# Side-chain changes in a minibinder against an NTF2 family protein

The target was a nuclear transport factor 2 (NTF2) family protein from Pseudomonadota. Its site comprised a strand, the following helix and the flanking loops, and the binder was a 75-residue minibinder.

Target sequence: MNLRNWISGLLVSISLGAAAQEPTMDLEKQVADHERAFARTMADRDAAAFAEFVSTEGVFLSGPGRLVGREAVVAAWGPYFEGETPPFSWEPETVVVLESGSLALSTGPVLDPEGNKVAIFTTTWRQEEPGVWRVVFDRGNKACGE

Starting binder sequence: MLTPEEVIEVLRENGVDVSDELEDFILNVLKGAEKYKVPGTYTLEWYDEKRDEDIEVKIDFEPDEGFSVKEIRIR

The two are predicted to dock like this:
């Protein structure tokens, strides 16, 4: 009589299934860390590192139009990397990751060199491989109008 | 092969309404491509509110030769 074998097999399967679910909080930290590293490229004056964070199909909303693809983004952003002083800095304040883990939204303040909040950025990150996130959409809005 | 300013002229000749603000947007990208010598196909998109048109342009750049307009799509 061998009733215990069925129970043991089932328990092993249940344990493995339960352990596979990672919380979105770990992914929120990954995206926040990617956003900080992305912002650090501006502080470091490193345009090449900046470009690596942008998806090849990334789209930046910029003034009257859209910069479509990494090349257009890099060409338009190049001037911001010139000189010794970054023209602005930013930090993630809120990060939300889809339950699927495929996309995340990051938003927070943009500061001028004096530390004044001058805009709010919004960046959409896509997980292109496990633990590897790239920017697929980006927009900055003025923080305060009149 | 074209300069950034000649690209603007080609767009206008092909029915694109290039306002001063849009011209500045396009020139910023193309002059960036020249300055940083980044070859490739540059895709720019915008919506023309007055004409209710979506516009997409694709512009090829080779650092040693300049620009050529690959595609203008107006919808």
């Amino acid at each position: 009589m061998n009733l215990r074998n069925w129970i043991s097999g089932l328990l092993v399967s249940i344990s493995l299934g339960a352990a596979a679910q990672e919380p979105t909080m770990d992914l929120e930290k990954q995206v926040a860390d990617h956003e900080r590293a992305f912002a650090r490229t501006m502080a470091d004056r490193d345009a090449a590192a900046f470009a690596e964070f942008v998806s090849t199909e990334g789209v930046f909303l910029s003034g009257p139009g859209r910069l479509v693809g990494r090349e257009a983004v890099v060409a338009a952003w190049g001037p911001y990397f010139e000189g010794e002083t970054p023209p602005f800095s930013w930090e993630p304040e809120t990060v939300v990751v889809l339950e699927s883990g495929s996309l995340a939204l990051s938003t927070g303040p943009v500061l001028d060199p004096e530390g004044n909040k001058v805009a709010i950025f919004t960046t959409t990150w896509r997980q292109e491989e496990p633990g590897v996130w790239r920017v697929v959409f980006d927009r900055g809005n003025k923080a305060c109008g009149e | 092969m074209l300069t950034p300013e000649e690209v603007i002229e080609v767009l206008r000749e092909n029915g694109v309404d290039v306002s001063d603000e849009l011209e500045d947007f396009i020139l910023n990208v193309l002059k960036g491509a020249e300055k940083y010598k980044v070859p490739g196909t540059y895709t720019l998109e915008w919506y023309d509110e007055k004409r209710d048109e979506d516009i997409e342009v694709k512009i090829d750049f080779e650092p040693d030769e300049g620009f050529s307009v690959k595609e203008i799509r107006i919808r």

Initially, the binder's first strand paired with the target's backbone at Arg66 and Val68, while its second helix reached from target Pro64 across to Glu82. All structures and outcomes here were computed, and none was checked by experiment. Each round changed the running best binder.

## Round 1

The change was isoleucine in place of Val57, a second-strand residue with no persistent target contact. The variant was a better predicted binder and became the running best. Ile57 also stayed off the target, but binder Trp46 now lay against target Pro64 and Gly65, and binder Tyr47 formed a backbone hydrogen bond with Pro64. Binder Glu21 and Phe25 left that proline. The extra bulk may have acted indirectly, by adjusting the binder's sheet.

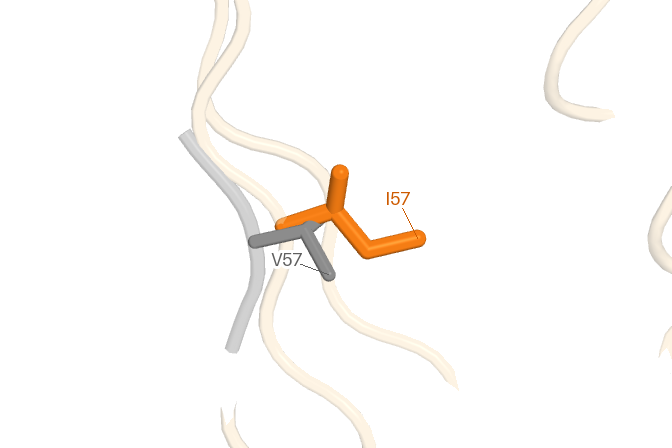
Isoleucine (orange) in place of Val57 (gray), with no target residue (blue in the close-ups) near enough to draw. In every panel, a dashed line is a polar contact in that particular model; the description keeps to bonds found in a majority of the models.

## Round 2

Methionine in place of helical Ala33 came with serine in place of first-strand Leu44. The alanine had grazed target Ala75, and the leucine target Arg66, Leu67 and Ala72. The pair was predicted to be severely damaging. No reliable binding arrangement emerged; crowding by methionine or loss of leucine's hydrophobic bulk could have been responsible.

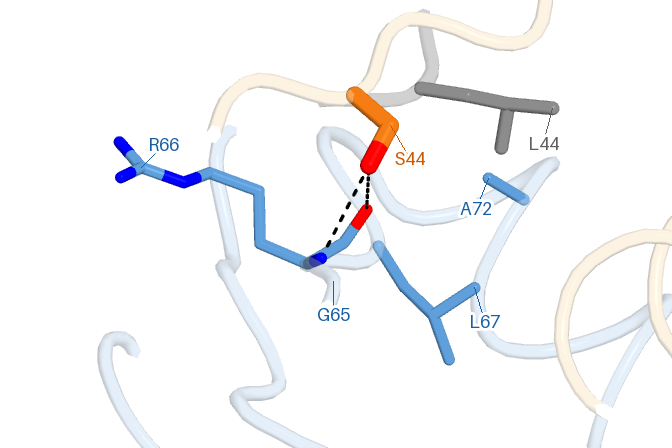
Serine in place of Leu44, with target Gly65, Arg66, Leu67 and Ala72.

## Round 3

This round put valine in place of Phe25 and arginine in place of Glu45. Helical Phe25 had covered target Gly65 through Leu67, while Glu45, on the first strand, had formed a backbone hydrogen bond and a salt bridge with target Arg66. The calculation strongly disfavored the combination. The binder's placement became uncertain, plausibly through loss of the ring, repulsion between arginines, or both.

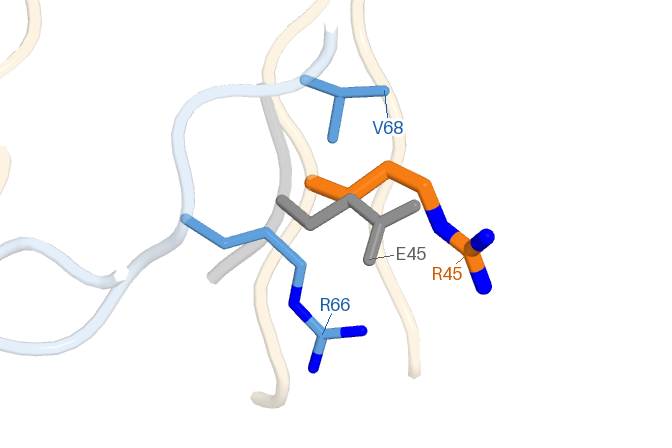
Arginine in place of Glu45, with target Arg66 and Val68.

## Round 4

Threonine in place of Ala33, beside target Ala75, accompanied arginine in place of first-strand Trp46, which had rested on target Pro64 and Gly65. This was a far poorer predicted binder. It had no dependable pose. Arginine may have been a poor substitute for the broad ring, but β-branched threonine could also have strained the helix.

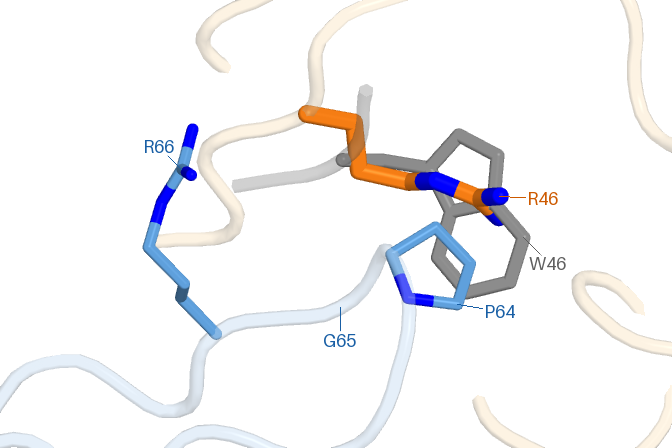
Arginine in place of Trp46, overlaid on the earlier pose, with target Pro64, Gly65 and Arg66.

## Round 5

Next came phenylalanine in place of Thr43, a first-strand residue that touched target Val68 and hydrogen-bonded to its backbone. The change was predicted to be tolerated, without clear gain, and was not kept. Phe43 preserved both interactions, suggesting that backbone pairing mattered more here than side-chain identity.

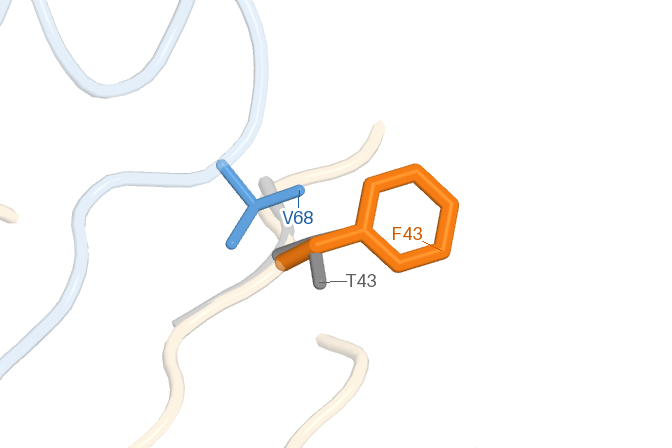
Phenylalanine in place of Thr43, with target Val68.

## Round 6

The second helix received valine in place of Asn28 and tyrosine in place of Ala33. Asn28 had hydrogen-bonded to the backbone of target Ala76, and Ala33 had brushed target Ala75. Together they were heavily disfavored by the calculation. The complex could not be modelled with confidence. Tyrosine may not have fitted an alanine-sized space, although valine's effect was not separable.

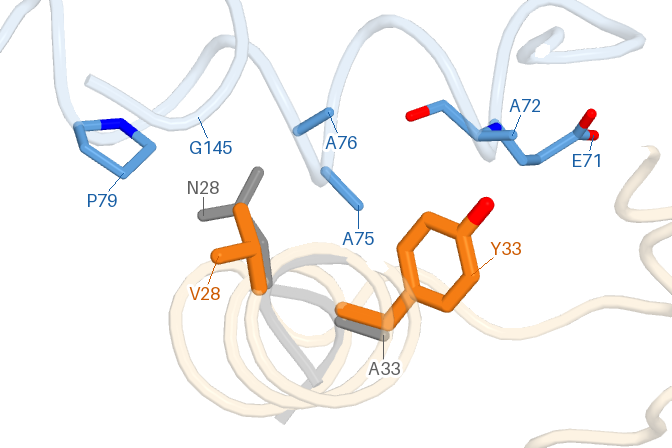
Valine in place of Asn28 and tyrosine in place of Ala33, overlaid on the earlier pose, with target residues including Ala72, Ala75, Ala76 and Pro79.

## Round 7

Phenylalanine in place of Trp46 altered the ring lying against target Pro64 and Gly65. The result was a much poorer predicted binder. Phe46 only skimmed those residues, and the binder lost both Tyr47's backbone bond to target Pro64 and Asp54's salt bridge to target Arg66. The larger indole probably held this end of the strand against the target.

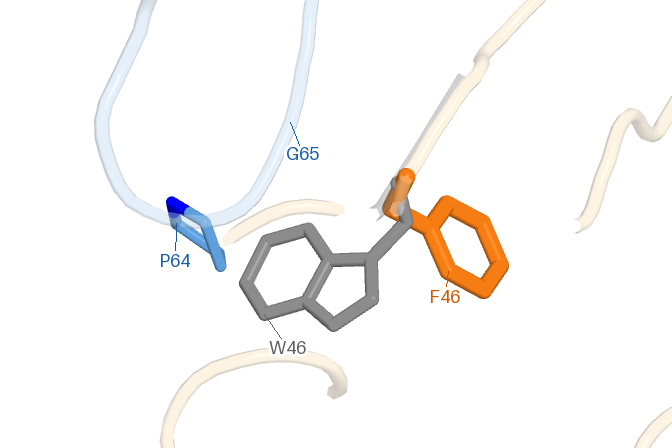
Phenylalanine in place of Trp46, with target Pro64 and Gly65.

## Round 8

The change was phenylalanine in place of Leu44, which had lightly touched target Arg66, Leu67 and Ala72. It was predicted to be highly damaging. Phe44 grazed only Arg66, and binder Thr43 lost its backbone bond to target Val68. The ring seemed to disturb the strand pairing, so leucine's sparse contacts probably had not meant spare room.

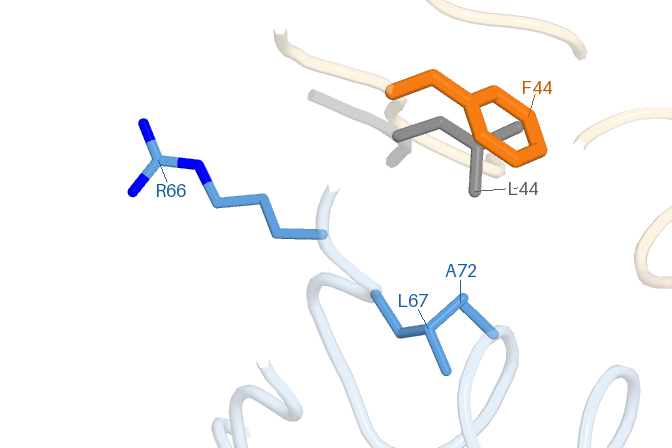
Phenylalanine in place of Leu44, with target Arg66, Leu67 and Ala72.

## Round 9

Phenylalanine went in place of Glu45, which had contacted target Val68 and formed a salt bridge with Arg66. The calculation disfavored this by a wide margin. Phe45 kept the packing and backbone bond, but target Arg66 lost its salt bridges to both position 45 and binder Asp54, and binder Thr43 came away from Val68. Packing apparently could not replace the negative charge.

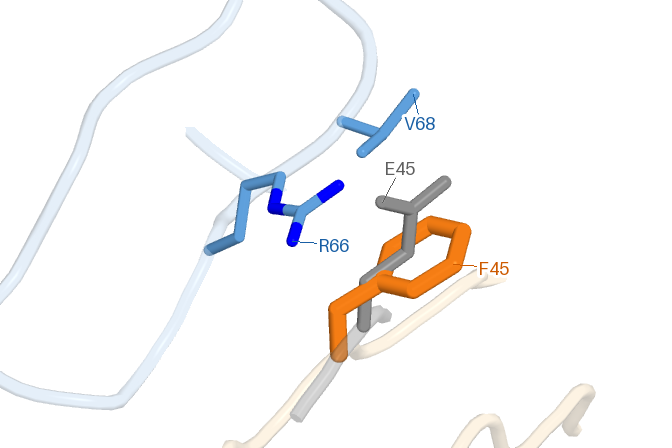
Phenylalanine in place of Glu45, with target Arg66 and Val68.

## Round 10

This round tried tryptophan in place of Tyr42, a first-strand residue set against Glu71 and Ala72 of the target helix. Predicted binding was far poorer. Trp42 retained both contacts, while binder Asn28 lost its hydrogen bond to target Ala76. Excess bulk was a possible cause, but the contacts did not explain so large an effect.

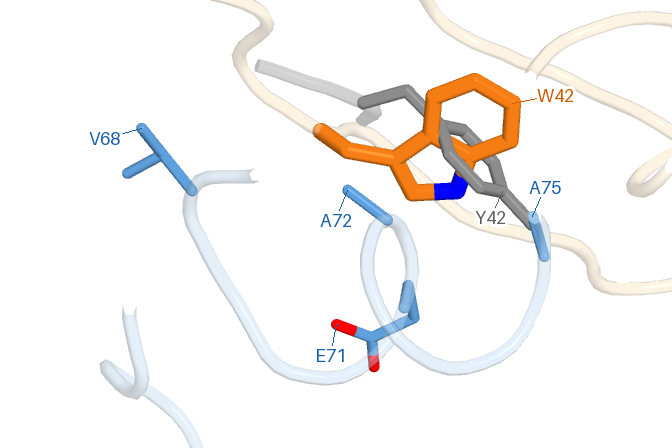
Tryptophan in place of Tyr42, with target Val68, Glu71, Ala72 and Ala75.

## Round 11

Leucine in place of Asn28 was combined with tyrosine in place of Phe61. Asn28 had bonded to the backbone of target Ala76, whereas second-strand Phe61 had no lasting target contact. The pair was predicted to be advantageous and was carried forward. Leu28 nestled against Ala76, and Tyr61 remained off the interface. A nonpolar contact may have suited that alanine better than a hydrogen bond, but neither change was tested alone.

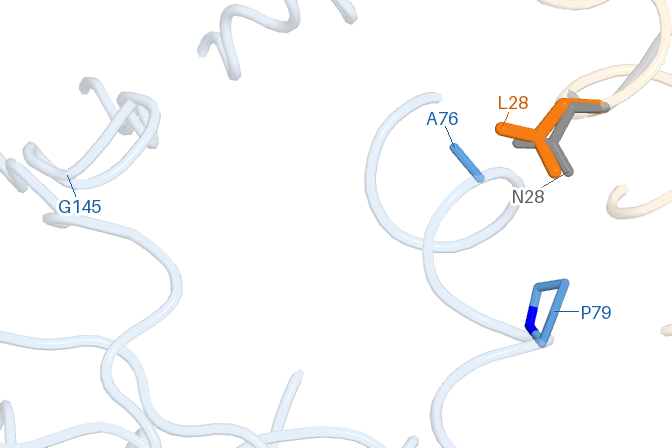
Leucine in place of Asn28, with target Ala76, Pro79 and Gly145.

## Round 12

The second helix took glycine in place of Phe25, whose ring had spanned target Gly65, Arg66 and Leu67. This was predicted to be very damaging. No trustworthy pose remained, probably because glycine both removed a hydrophobic anchor and loosened the helix.

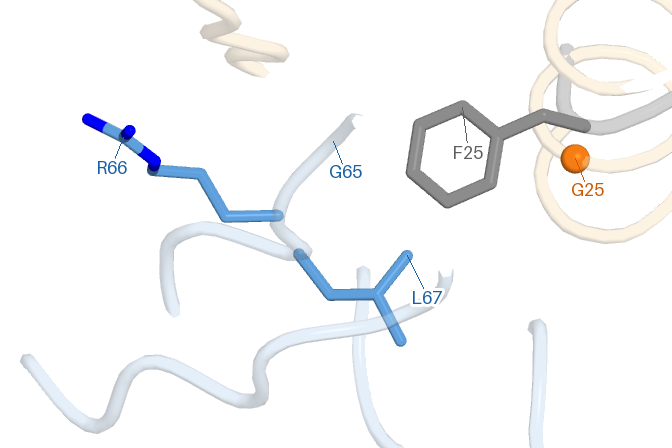
Glycine in place of Phe25, with target Gly65, Arg66 and Leu67.

## Round 13

Phenylalanine in place of Val29 came with asparagine in place of Glu45. Helical Val29 had made glancing contact with target Leu67, Ala72, Ala75 and Ala76, and Glu45 had paired with target Arg66. The variant was strongly disfavored by the calculation. It could not be positioned reliably. Losing the charge fitted round 9, though crowding at position 29 may have contributed.

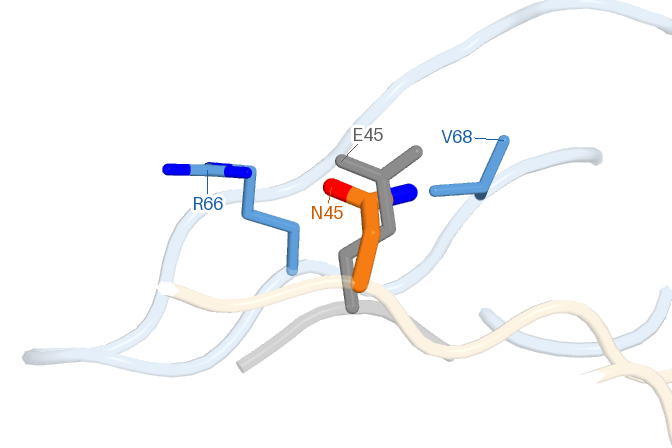
Asparagine in place of Glu45, overlaid on the earlier pose, with target Arg66 and Val68.

## Round 14

Aspartate was put in place of Leu44, which had skimmed target Arg66, Leu67 and Ala72. This gave a far poorer predicted binder. Asp44 formed a salt bridge with Arg66, but the binder shifted and its Thr43 lost contact with target Val68. The new ion pair seemingly did not repay the loss of a well-fitting hydrophobic side chain.

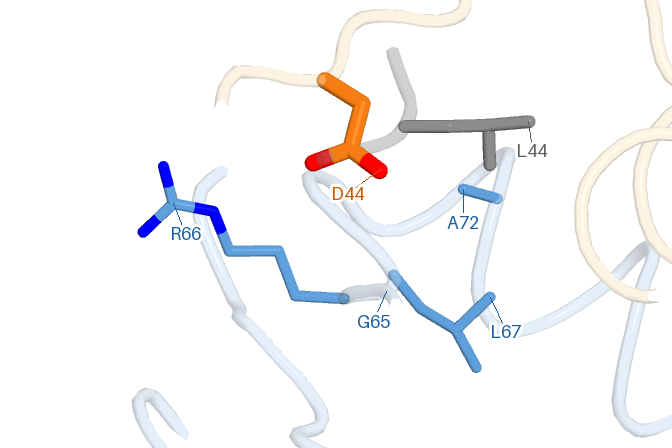
Aspartate in place of Leu44, with target Gly65, Arg66, Leu67 and Ala72.

## Round 15

The change was phenylalanine in place of Tyr42, which by now lay against target Glu71, Ala72 and Ala75. The calculation was essentially indifferent, and the running best stood. Phe42 still met Glu71 and Ala72, suggesting that the hydroxyl contributed little.

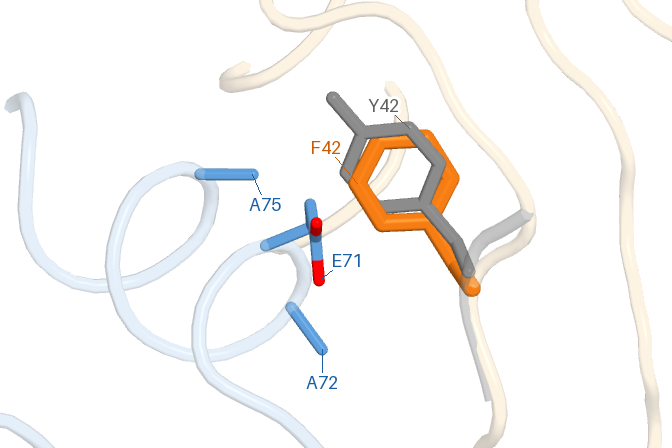
Phenylalanine in place of Tyr42, with target Glu71, Ala72 and Ala75.

## Round 16

Leucine in place of Tyr42 altered the same contact with target Glu71, Ala72 and Ala75. It was favored by the calculation and joined the running best. Leu42 leaned only on Glu71. Binder Val38 also reached that glutamate, and binder Tyr36 settled against target Pro79 and Glu82 while losing its hydrogen bond to Gly78. A smaller hydrophobic residue may have seated better, but similar gains appeared in round 15, so these contacts alone did not explain the improvement.

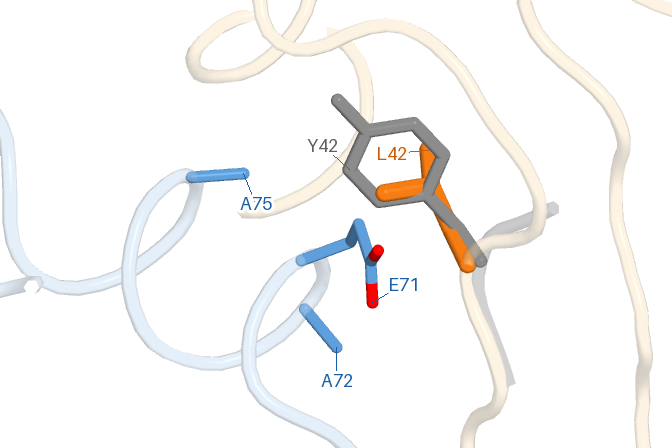
Leucine in place of Tyr42, with target Glu71, Ala72 and Ala75.

## Round 17

Leucine in place of Phe25, which had covered target Gly65 through Leu67, was paired with serine in place of Leu42, which had touched target Glu71. The combination was predicted to be severely damaging. Leu25 merely brushed target Ser62, Gly65 and Leu67, Ser42 met target Ala72, and binder Asp54 lost its salt bridge. Reduced hydrophobic surface at either position could have been the cause.

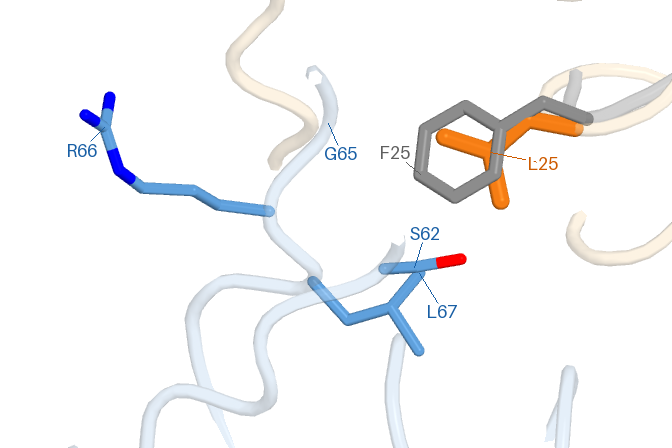
Leucine in place of Phe25, with target Ser62, Gly65, Arg66 and Leu67.

## Round 18

This round put leucine in place of Thr43, the backbone partner of target Val68. Predicted binding was about the same, so threonine stayed. Leu43 maintained the hydrogen bond and packing, again pointing to a permissive position.

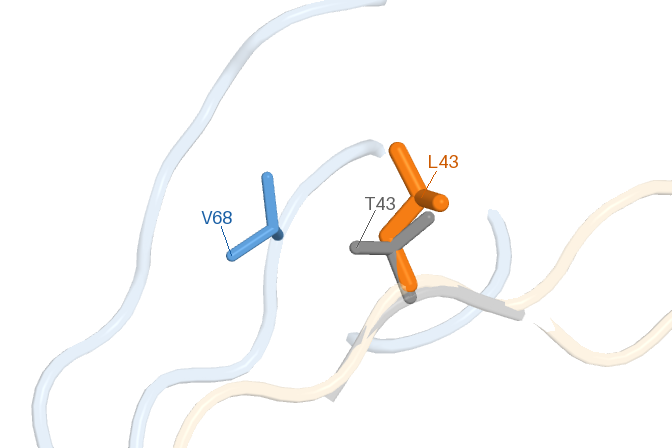
Leucine in place of Thr43, with target Val68.

## The overall best and what the target wanted

The overall best came from round 16 and carried Leu28, Leu42, Ile57 and Tyr61. It was a far better predicted binder than the start, with a confidently modelled interface.

Final binder sequence: MLTPEEVIEVLRENGVDVSDELEDFILLVLKGAEKYKVPGTLTLEWYDEKRDEDIEIKIDYEPDEGFSVKEIRIR

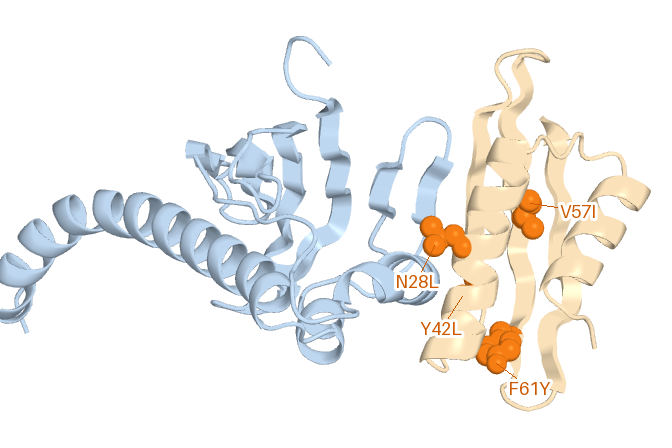
The final complex, with the target pale blue, the binder pale orange and side chains differing from the start as orange spheres.

The predictions favored a binder strand paired through positions 43, 45 and 47 with target Val68, Arg66 and Pro64. Around that pairing they favored tryptophan at 46, phenylalanine at 25 and leucine at 44, with acidic Glu45, joined by Asp54, facing target Arg66. Position 43 accepted threonine, leucine or phenylalanine.

Against the target helix, they favored leucine over aromatic rings at binder position 42, and possibly leucine at 28. Binder Val29, Tyr36 and Val38 completed that surface, with Lys35 pairing with target Glu82.

The predictions argued against shrinking binder Phe25 or Trp46, removing the charge at 45, and putting tryptophan at 42 or a ring or acid at 44. Larger residues at 29 and 33 also looked unfavorable, though they were tried only alongside other changes.